The target is an ArsR family transcriptional regulator from Streptomyces.

Target sequence: MVNEQTGRWSFLTGYARVLIVVARDPAIRLCDIAAACHITERTAQNIVTGLEQAGYLRRERAGRRTRYILCLDGTLRHPTEAHLPVRALLELFTRHDGKR

Starting minibinder: SEFEPENFSDEQIFALVYLEFIQLFAIGTDKMLDEFAESGAEYIKNISSKELKQMLVDLAGALYKASGGKPVLKKVEDAFKAAA

Modelled complex:
Amino acid sequence: MVNEQTGRWSFLTGYARVLIVVARDPAIRLCDIAAACHITERTAQNIVTGLEQAGYLRRERAGRRTRYILCLDGTLRHPTEAHLPVRALLELFTRHDGKR
Amino acid sequence: SEFEPENFSDEQIFALVYLEFIQLFAIGTDKMLDEFAESGAEYIKNISSKELKQMLVDLAGALYKASGGKPVLKKVEDAFKAAA
């Protein structure tokens, strides 16, 4: 990615990228979220907290570490008619992820 | 390379914009939505499918209505219409 056209893609990637990396690895550590998303750990923590408060995910204890559970069964809490199932959209980025 | 834009299909670009938008709608600030109007529109210009572009425009209109007419969401809708 060396031209200005491809550089514009990075503008979006806070919330969606965090949701995608958590979907790929529900046991991912916060530092690895930050690295994968090219954001600081503080920013990653703020995004995860916001997603949890909005009901997109919740945390549970799995022994000594945190696992993330995606709450995608309701798709959205808002009564919009134009939305798609979040799970189906996430599958576009998690295909062939059967080993982890 | 897993998030490299040149490797994204129309459906993946659509999904990325959609996912970012609904999360910003739920938990984003007005400032984040204001910036998203421009960046989201740039992503839409790179989608070839007319149908997928229209779905993003329709989403913006639906979220504007769901917000009770929040001005920044009207800005997003206008930017998406111009990009589609």
């Amino acid at each position: 990615m060396v031209n200005e056209q491809t550089g514009r893609w990075s503008f979006l990637t806070g919330y969606a990228r965090v949701l995608i990396v958590v979907a790929r690895d529900p046991a991912i550590r916060l530092c690895d979220i930050a690295a994968a998303c090219h954001i600081t750990e503080r920013t990653a923590q703020n995004i995860v907290t916001g997603l949890e408060q909005a009901g997109y995910l919740r945390r549970e204890r799995a022994g000594r570490r945190t696992r993330y559970i995606l709450c995608l069964d309701g798709t959205l809490r808002h009564p919009t008619e134009a939305h798609l199932p979040v799970r189906a959209l996430l599958e576009l980025f998690t295909r062939h992820d059967g080993k982890r | 390379s897993e998030f490299e834009p040149e490797n994204f299909s129309d459906e993946q670009i659509f999904a990325l914009v959609y996912l970012e938008f609904i999360q910003l709608f739920a938990i984003g600030t007005d400032k984040m939505l204001d910036e998203f109007a421009e960046s989201g529109a740039e992503y839409i210009k790179n989608i070839s499918s007319k149908e997928l572009k229209q779905m993003l425009v329709d989403l913006a209109g639906a979220l504007y209505k769901a917000s009770g007419g929040k001005p920044v969401l009207k800005k997003v809708e206008d930017a998406f219409k111009a990009a589609a």

All the structures and binding outcomes below are computed, and none has been measured.

F3Y/Q23V/I27F in the binder: no real change in predicted binding. Binder Y3 trades contact with target R17 and I20 for R24, and V23 loses the glutamine's hydrogen bond to the target Y15 backbone. Binder F27 covers the same patch as the isoleucine. Gains and losses may be cancelling, but this step cannot separate them. The starting design remains the template for further mutations.

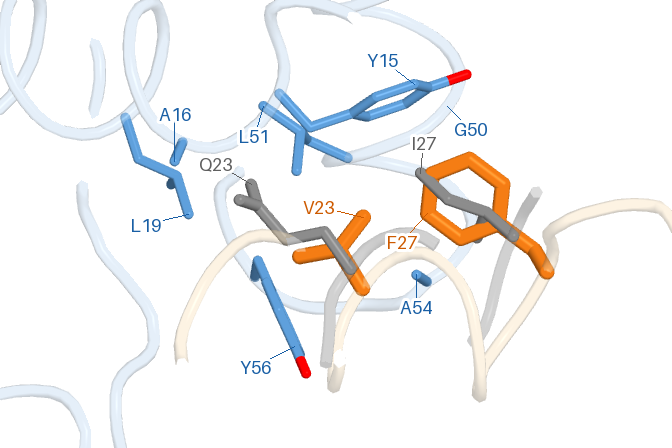
Binder Q23V and I27F near target Y15, L51, A54 and Y56, with old side chains gray, new ones orange and target residues blue. In every panel, a dashed line is a polar contact in that particular model; the discussion ignores those that don't recur across predictions.

Flagging Q23L as probably tighter than the template in the model. This helix 1 glutamine sits among target Y15, L19, L51 and Y56. Leucine gives up the backbone hydrogen bond and the touch on target L19, keeps the other packing and adds target A16. My reading is that such a greasy pocket prefers a nonpolar side chain to an amide that must shed water to enter. Q23L is carried forward.

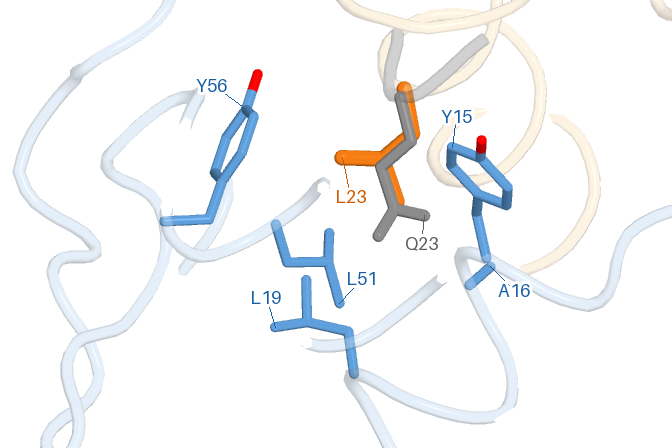
Binder Q23L among target Y15, A16, L19, L51 and Y56.

Due to L19Y, the predicted interaction is severely undermined. The binder's leucine, on helix 1, nestles against target V86, L89 and L90. With tyrosine, the binder cannot be placed reliably, so there are no new contacts to interpret. The ring and its hydroxyl are plausibly too bulky and polar for this spot.

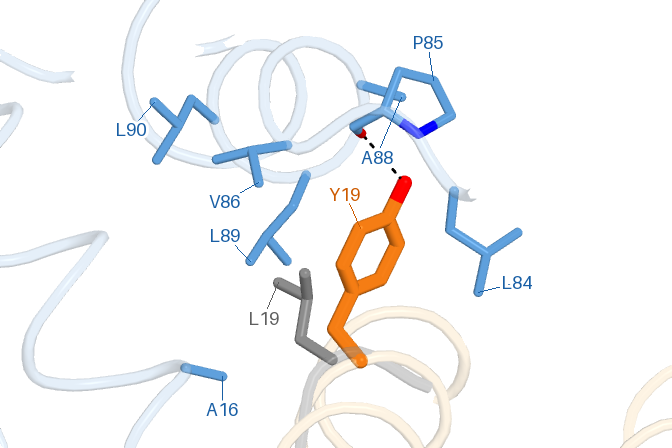
Binder L19Y beside target V86, L89 and L90.

L19A leaves the binder's modelled hold on the target far looser than the template's. Again, no trustworthy bound arrangement emerges. Alanine presumably leaves a gap against target V86, L89 and L90. Together with the tyrosine result, this suggests a site sized closely for leucine, which stays.

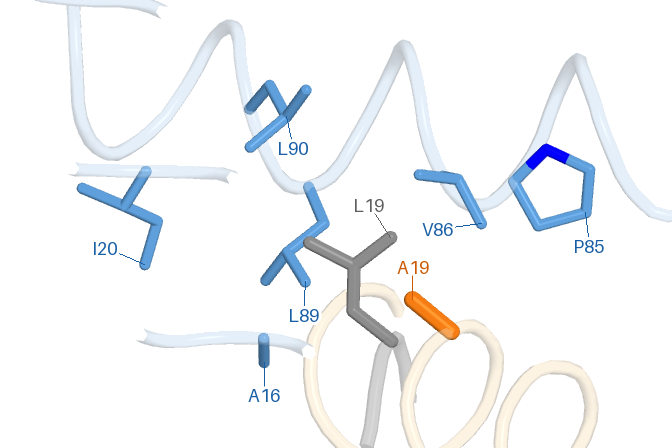
Binder L19A with target A16, I20, V86, L89 and L90.

I'd call Q12Y a heavy loser for predicted binding. The helix 1 glutamine hydrogen-bonds to the backbone of target L92 and rests against target F93. Tyrosine keeps the F93 contact but loses the bond, and contacts change further along at binder L19 and E20. Aromatic packing seems a poor substitute for a well-placed amide, so the glutamine stays.

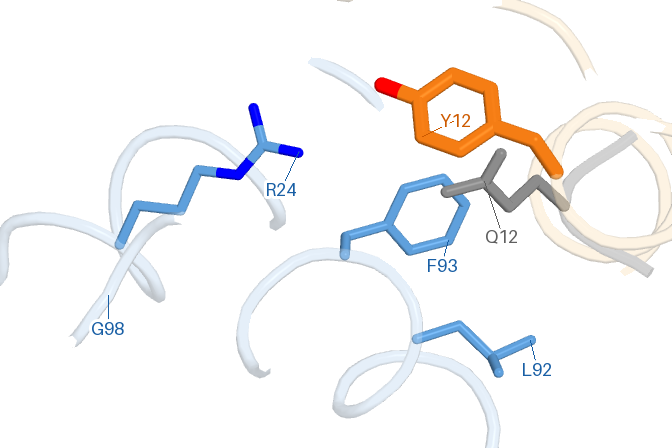
Binder Q12Y next to target L92 and F93.

A26D: a better binder, by prediction. The helix 1 alanine only grazes target Y56 and L76, whereas aspartate sits against target Y56 and H78 and hydrogen-bonds to both. Binder Y18 and I22 also pick up target H83. A short carboxylate is well suited to accept bonds from a tyrosine hydroxyl and a histidine ring, which likely explains the gain. A26D joins the template.

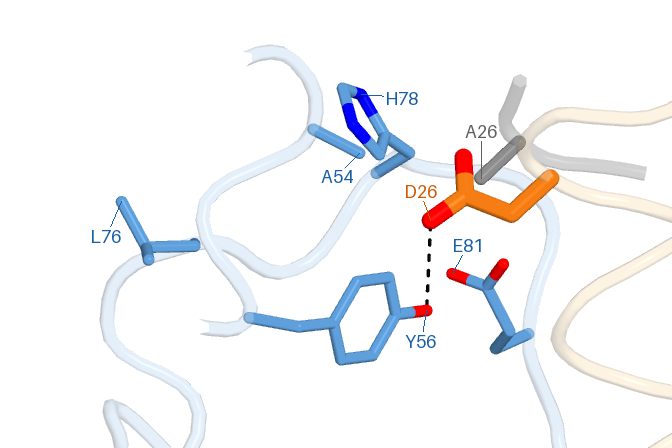
Binder A26D with target Y56, L76 and H78.

S39F gets flagged as probably much looser than the template in the model. The helix 2 serine lightly brushes target loop residues S10, F11 and L12. Phenylalanine leans on target S10, while binder Y18 loses its hydrogen bond to the target L84 backbone and binder E20 stops packing against target Y15. I suspect the ring acts as a wedge that disturbs distant contacts. It is dropped.

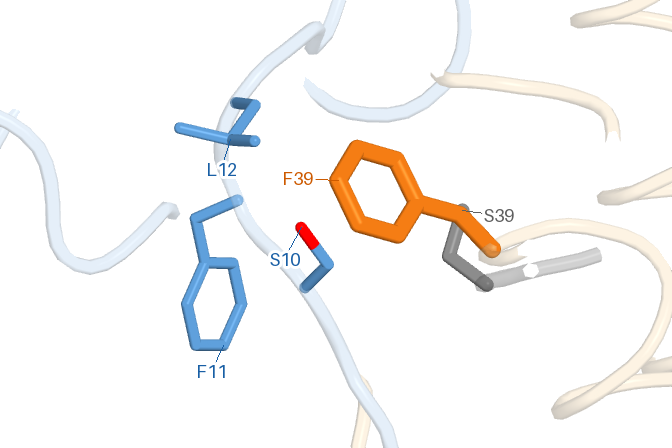
Binder S39F alongside target S10, F11 and L12.

With Q12W, the computed interaction is undermined. Tryptophan spreads over target L92, F93, H96 and G98 but, like tyrosine, lacks the bond to the L92 backbone. The binder shifts, separating its F14 from target L84 and its A15 from target L89. Touching more surface apparently does not repay the lost bond and altered seating, so the template keeps Q12.

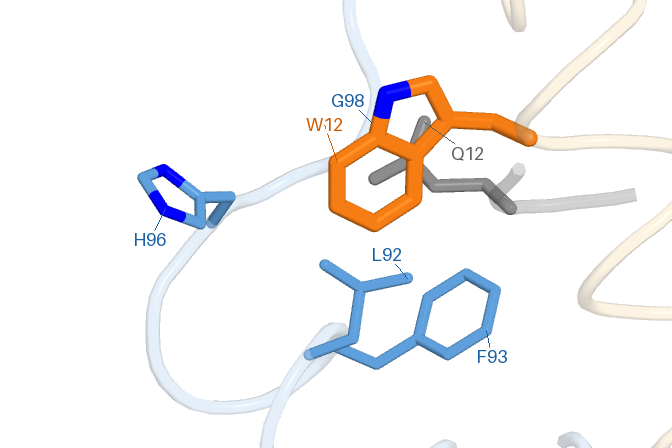
Binder Q12W with target L92, F93, H96 and G98.

A15L leaves the predicted grip much looser than the template's. On helix 1, both alanine and leucine meet target L89 and F93. With leucine, however, binder F14 loses target L84, and binder Y18 loses target H83 and its bond to the L84 backbone. The extra bulk probably props the helix away from that loop, despite some new contacts elsewhere. Alanine stays.

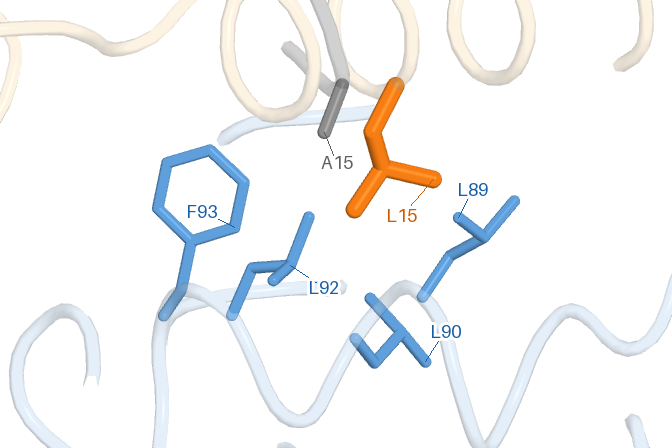
Binder A15L facing target L89, L90, L92 and F93.

I'd count D26R a loser for modelled binding. Arginine still hydrogen-bonds to target Y56 and reaches the backbones of target A54 and T75, but it abandons target H78. Binder Y18 again loses its bond to target L84. A long, positive side chain seems a poorer match than a short acid beside target R77 and H78, and aspartate is retained.

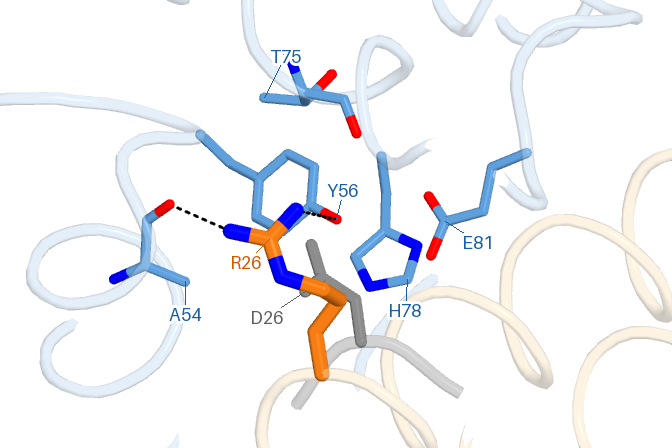
Binder D26R near target A54, Y56, T75 and H78.

F8M/L24E/N46H: a better predicted binder. In the binder's opening loop, M8 reaches target F93, where phenylalanine had no lasting contact. On helix 1, E24 keeps the leucine's packing against target Y15 and adds a hydrogen bond to target T13, although binder E20 loses one to that residue. On helix 2, H46 gives up the asparagine's contact with target W9. The flexible methionine and the new polar bond are both plausible contributors, but neither is tested alone. All three mutations enter the template.

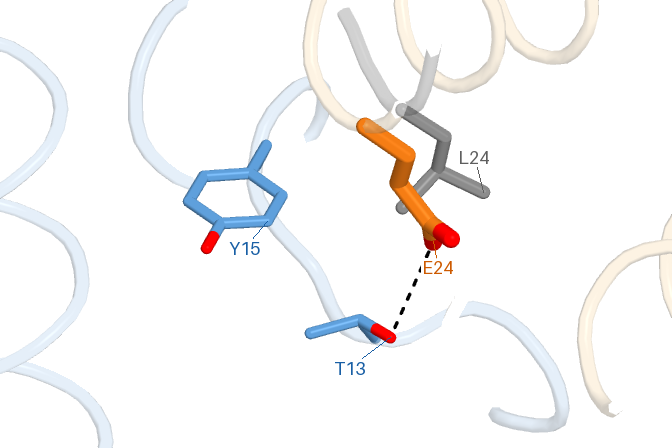
Binder L24E beside target T13 and Y15.

Flagging D26G/E38R/L59V, which the model makes probably looser than the template. Glycine removes the hydrogen bonds to target Y56 and H78, plus the salt bridge that the aspartate now makes with target R77. Binder position 38 has no stable contact either way, and V59 on helix 3 loses only a faint touch on target A82. Losing the aspartate is my main suspect, though the mutations come together and none is isolated. The set is discarded.

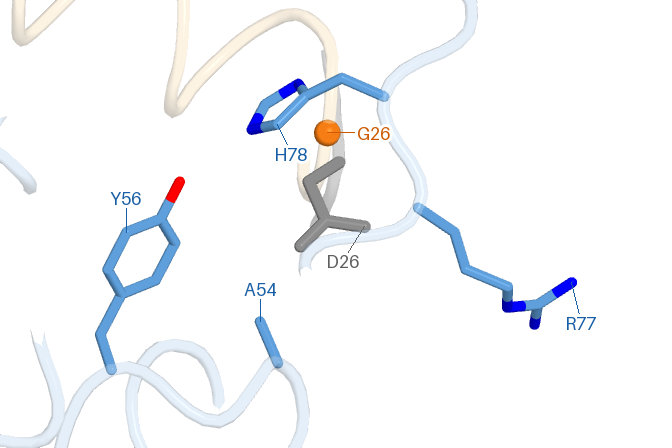
Binder D26G with target Y56, R77 and H78.

After A66Y, the predicted interaction is essentially undisturbed. The helix 3 alanine hardly reaches target T80. Tyrosine lies against target P79, while binder E11 loses target L92. This looks like a peripheral site with room for a ring but little reward for one, so the template stands.

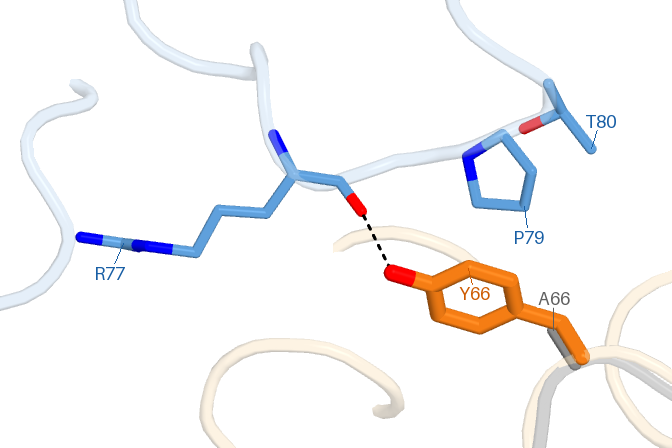
Binder A66Y near target R77, P79 and T80.

F25W leaves the computed hold about as it was. The helix 1 phenylalanine touches target H78, while tryptophan finds no consistent partner. Binder Y18 also loses its bonds to the backbones of target A82 and L84. The contacts don't explain why this costs so little. Phenylalanine stays.

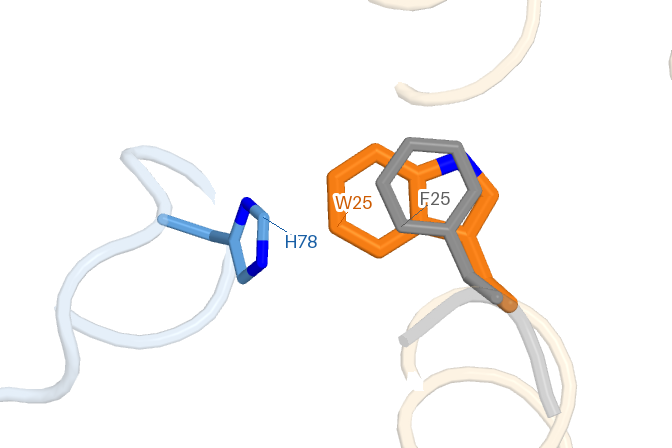
Binder F25W beside target H78.

I'd call E38M neutral for predicted binding. Neither side chain at this helix 2 position engages the target steadily, which probably explains why removing the charge matters little. Some packing is reshuffled elsewhere, and the mutation is not kept.

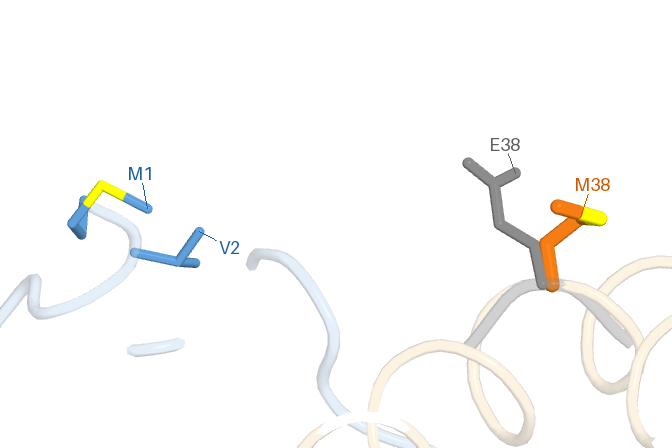
Binder E38M with target M1 and V2.

S1N/E4L/Y43F: a far worse binder in the model. In the template, binder loop residues S1 and E4 touch target W9. Binder Y43, on helix 2, hydrogen-bonds to that tryptophan's backbone and lies against target W9, F11 and L12. None of the replacements holds a contact, and the binder moves on the target. Phenylalanine lacks the hydroxyl needed for that bond, making it a likely cause, but the loop mutations may share the blame. The template is unchanged.

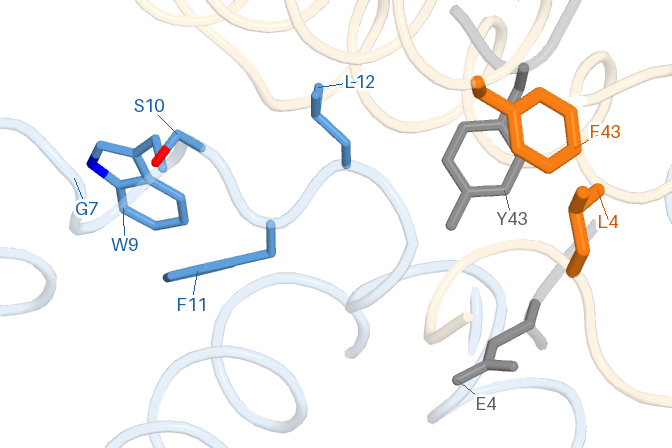
Binder Y43F and E4L around target W9, S10, F11 and L12.

E20F gets flagged as probably far looser than the template, by prediction. The helix 1 glutamate hydrogen-bonds to the backbones of target T13, G14, Y15 and A16, where a loop turns into a helix. Helix starts expose backbone NH groups, a natural perch for a carboxylate. Phenylalanine cannot make those bonds and meets target F11 instead. The binder shifts, its L23 losing target L51 and its E24 losing the bond to target T13. The glutamate appears to be an anchor, and it stays.

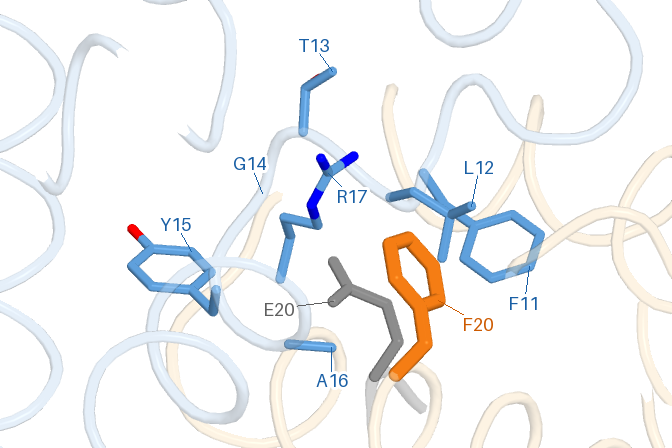
Binder E20F with target F11, T13, G14, Y15 and A16.

The best design overall carries F8M/Q23L/L24E/A26D/N46H and is predicted to bind far better than the start.

Its sequence: SEFEPENMSDEQIFALVYLEFILEFDIGTDKMLDEFAESGAEYIKHISSKELKQMLVDLAGALYKASGGKPVLKKVEDAFKAAA

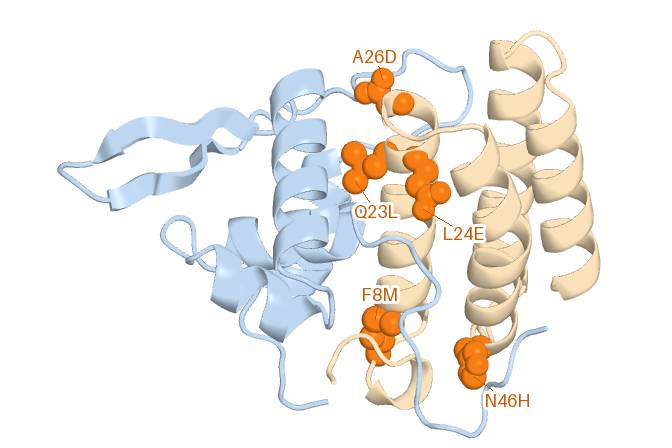
The whole final complex, with the target pale blue, the binder pale orange and side chains that differ from the start as orange spheres.

For this target, the predictions favor a binder whose helix 1 combines closely fitted nonpolar side chains with precise polar contacts. On the nonpolar side, that means leucine at binder position 19 against target V86, L89 and L90, leucine at 23 among target Y15, L51 and Y56, and a small alanine at 15. On the polar side, it means glutamine at binder position 12 for the target L92 backbone, glutamate at 20 for the target backbone from T13 to A16, and aspartate at 26 for target Y56, R77 and H78.

The predictions also favor binder M8 against target F93, binder E24 at target T13, and binder Y43 with the opening loop around target W9, though that evidence comes only from combined mutations. They argue against aromatics at binder positions 12 and 20, extra bulk at 15 and 39, a much larger or smaller residue at 19, and giving up the acid at 26. The substitutions tried at binder positions 25, 38 and 66 make little computed difference.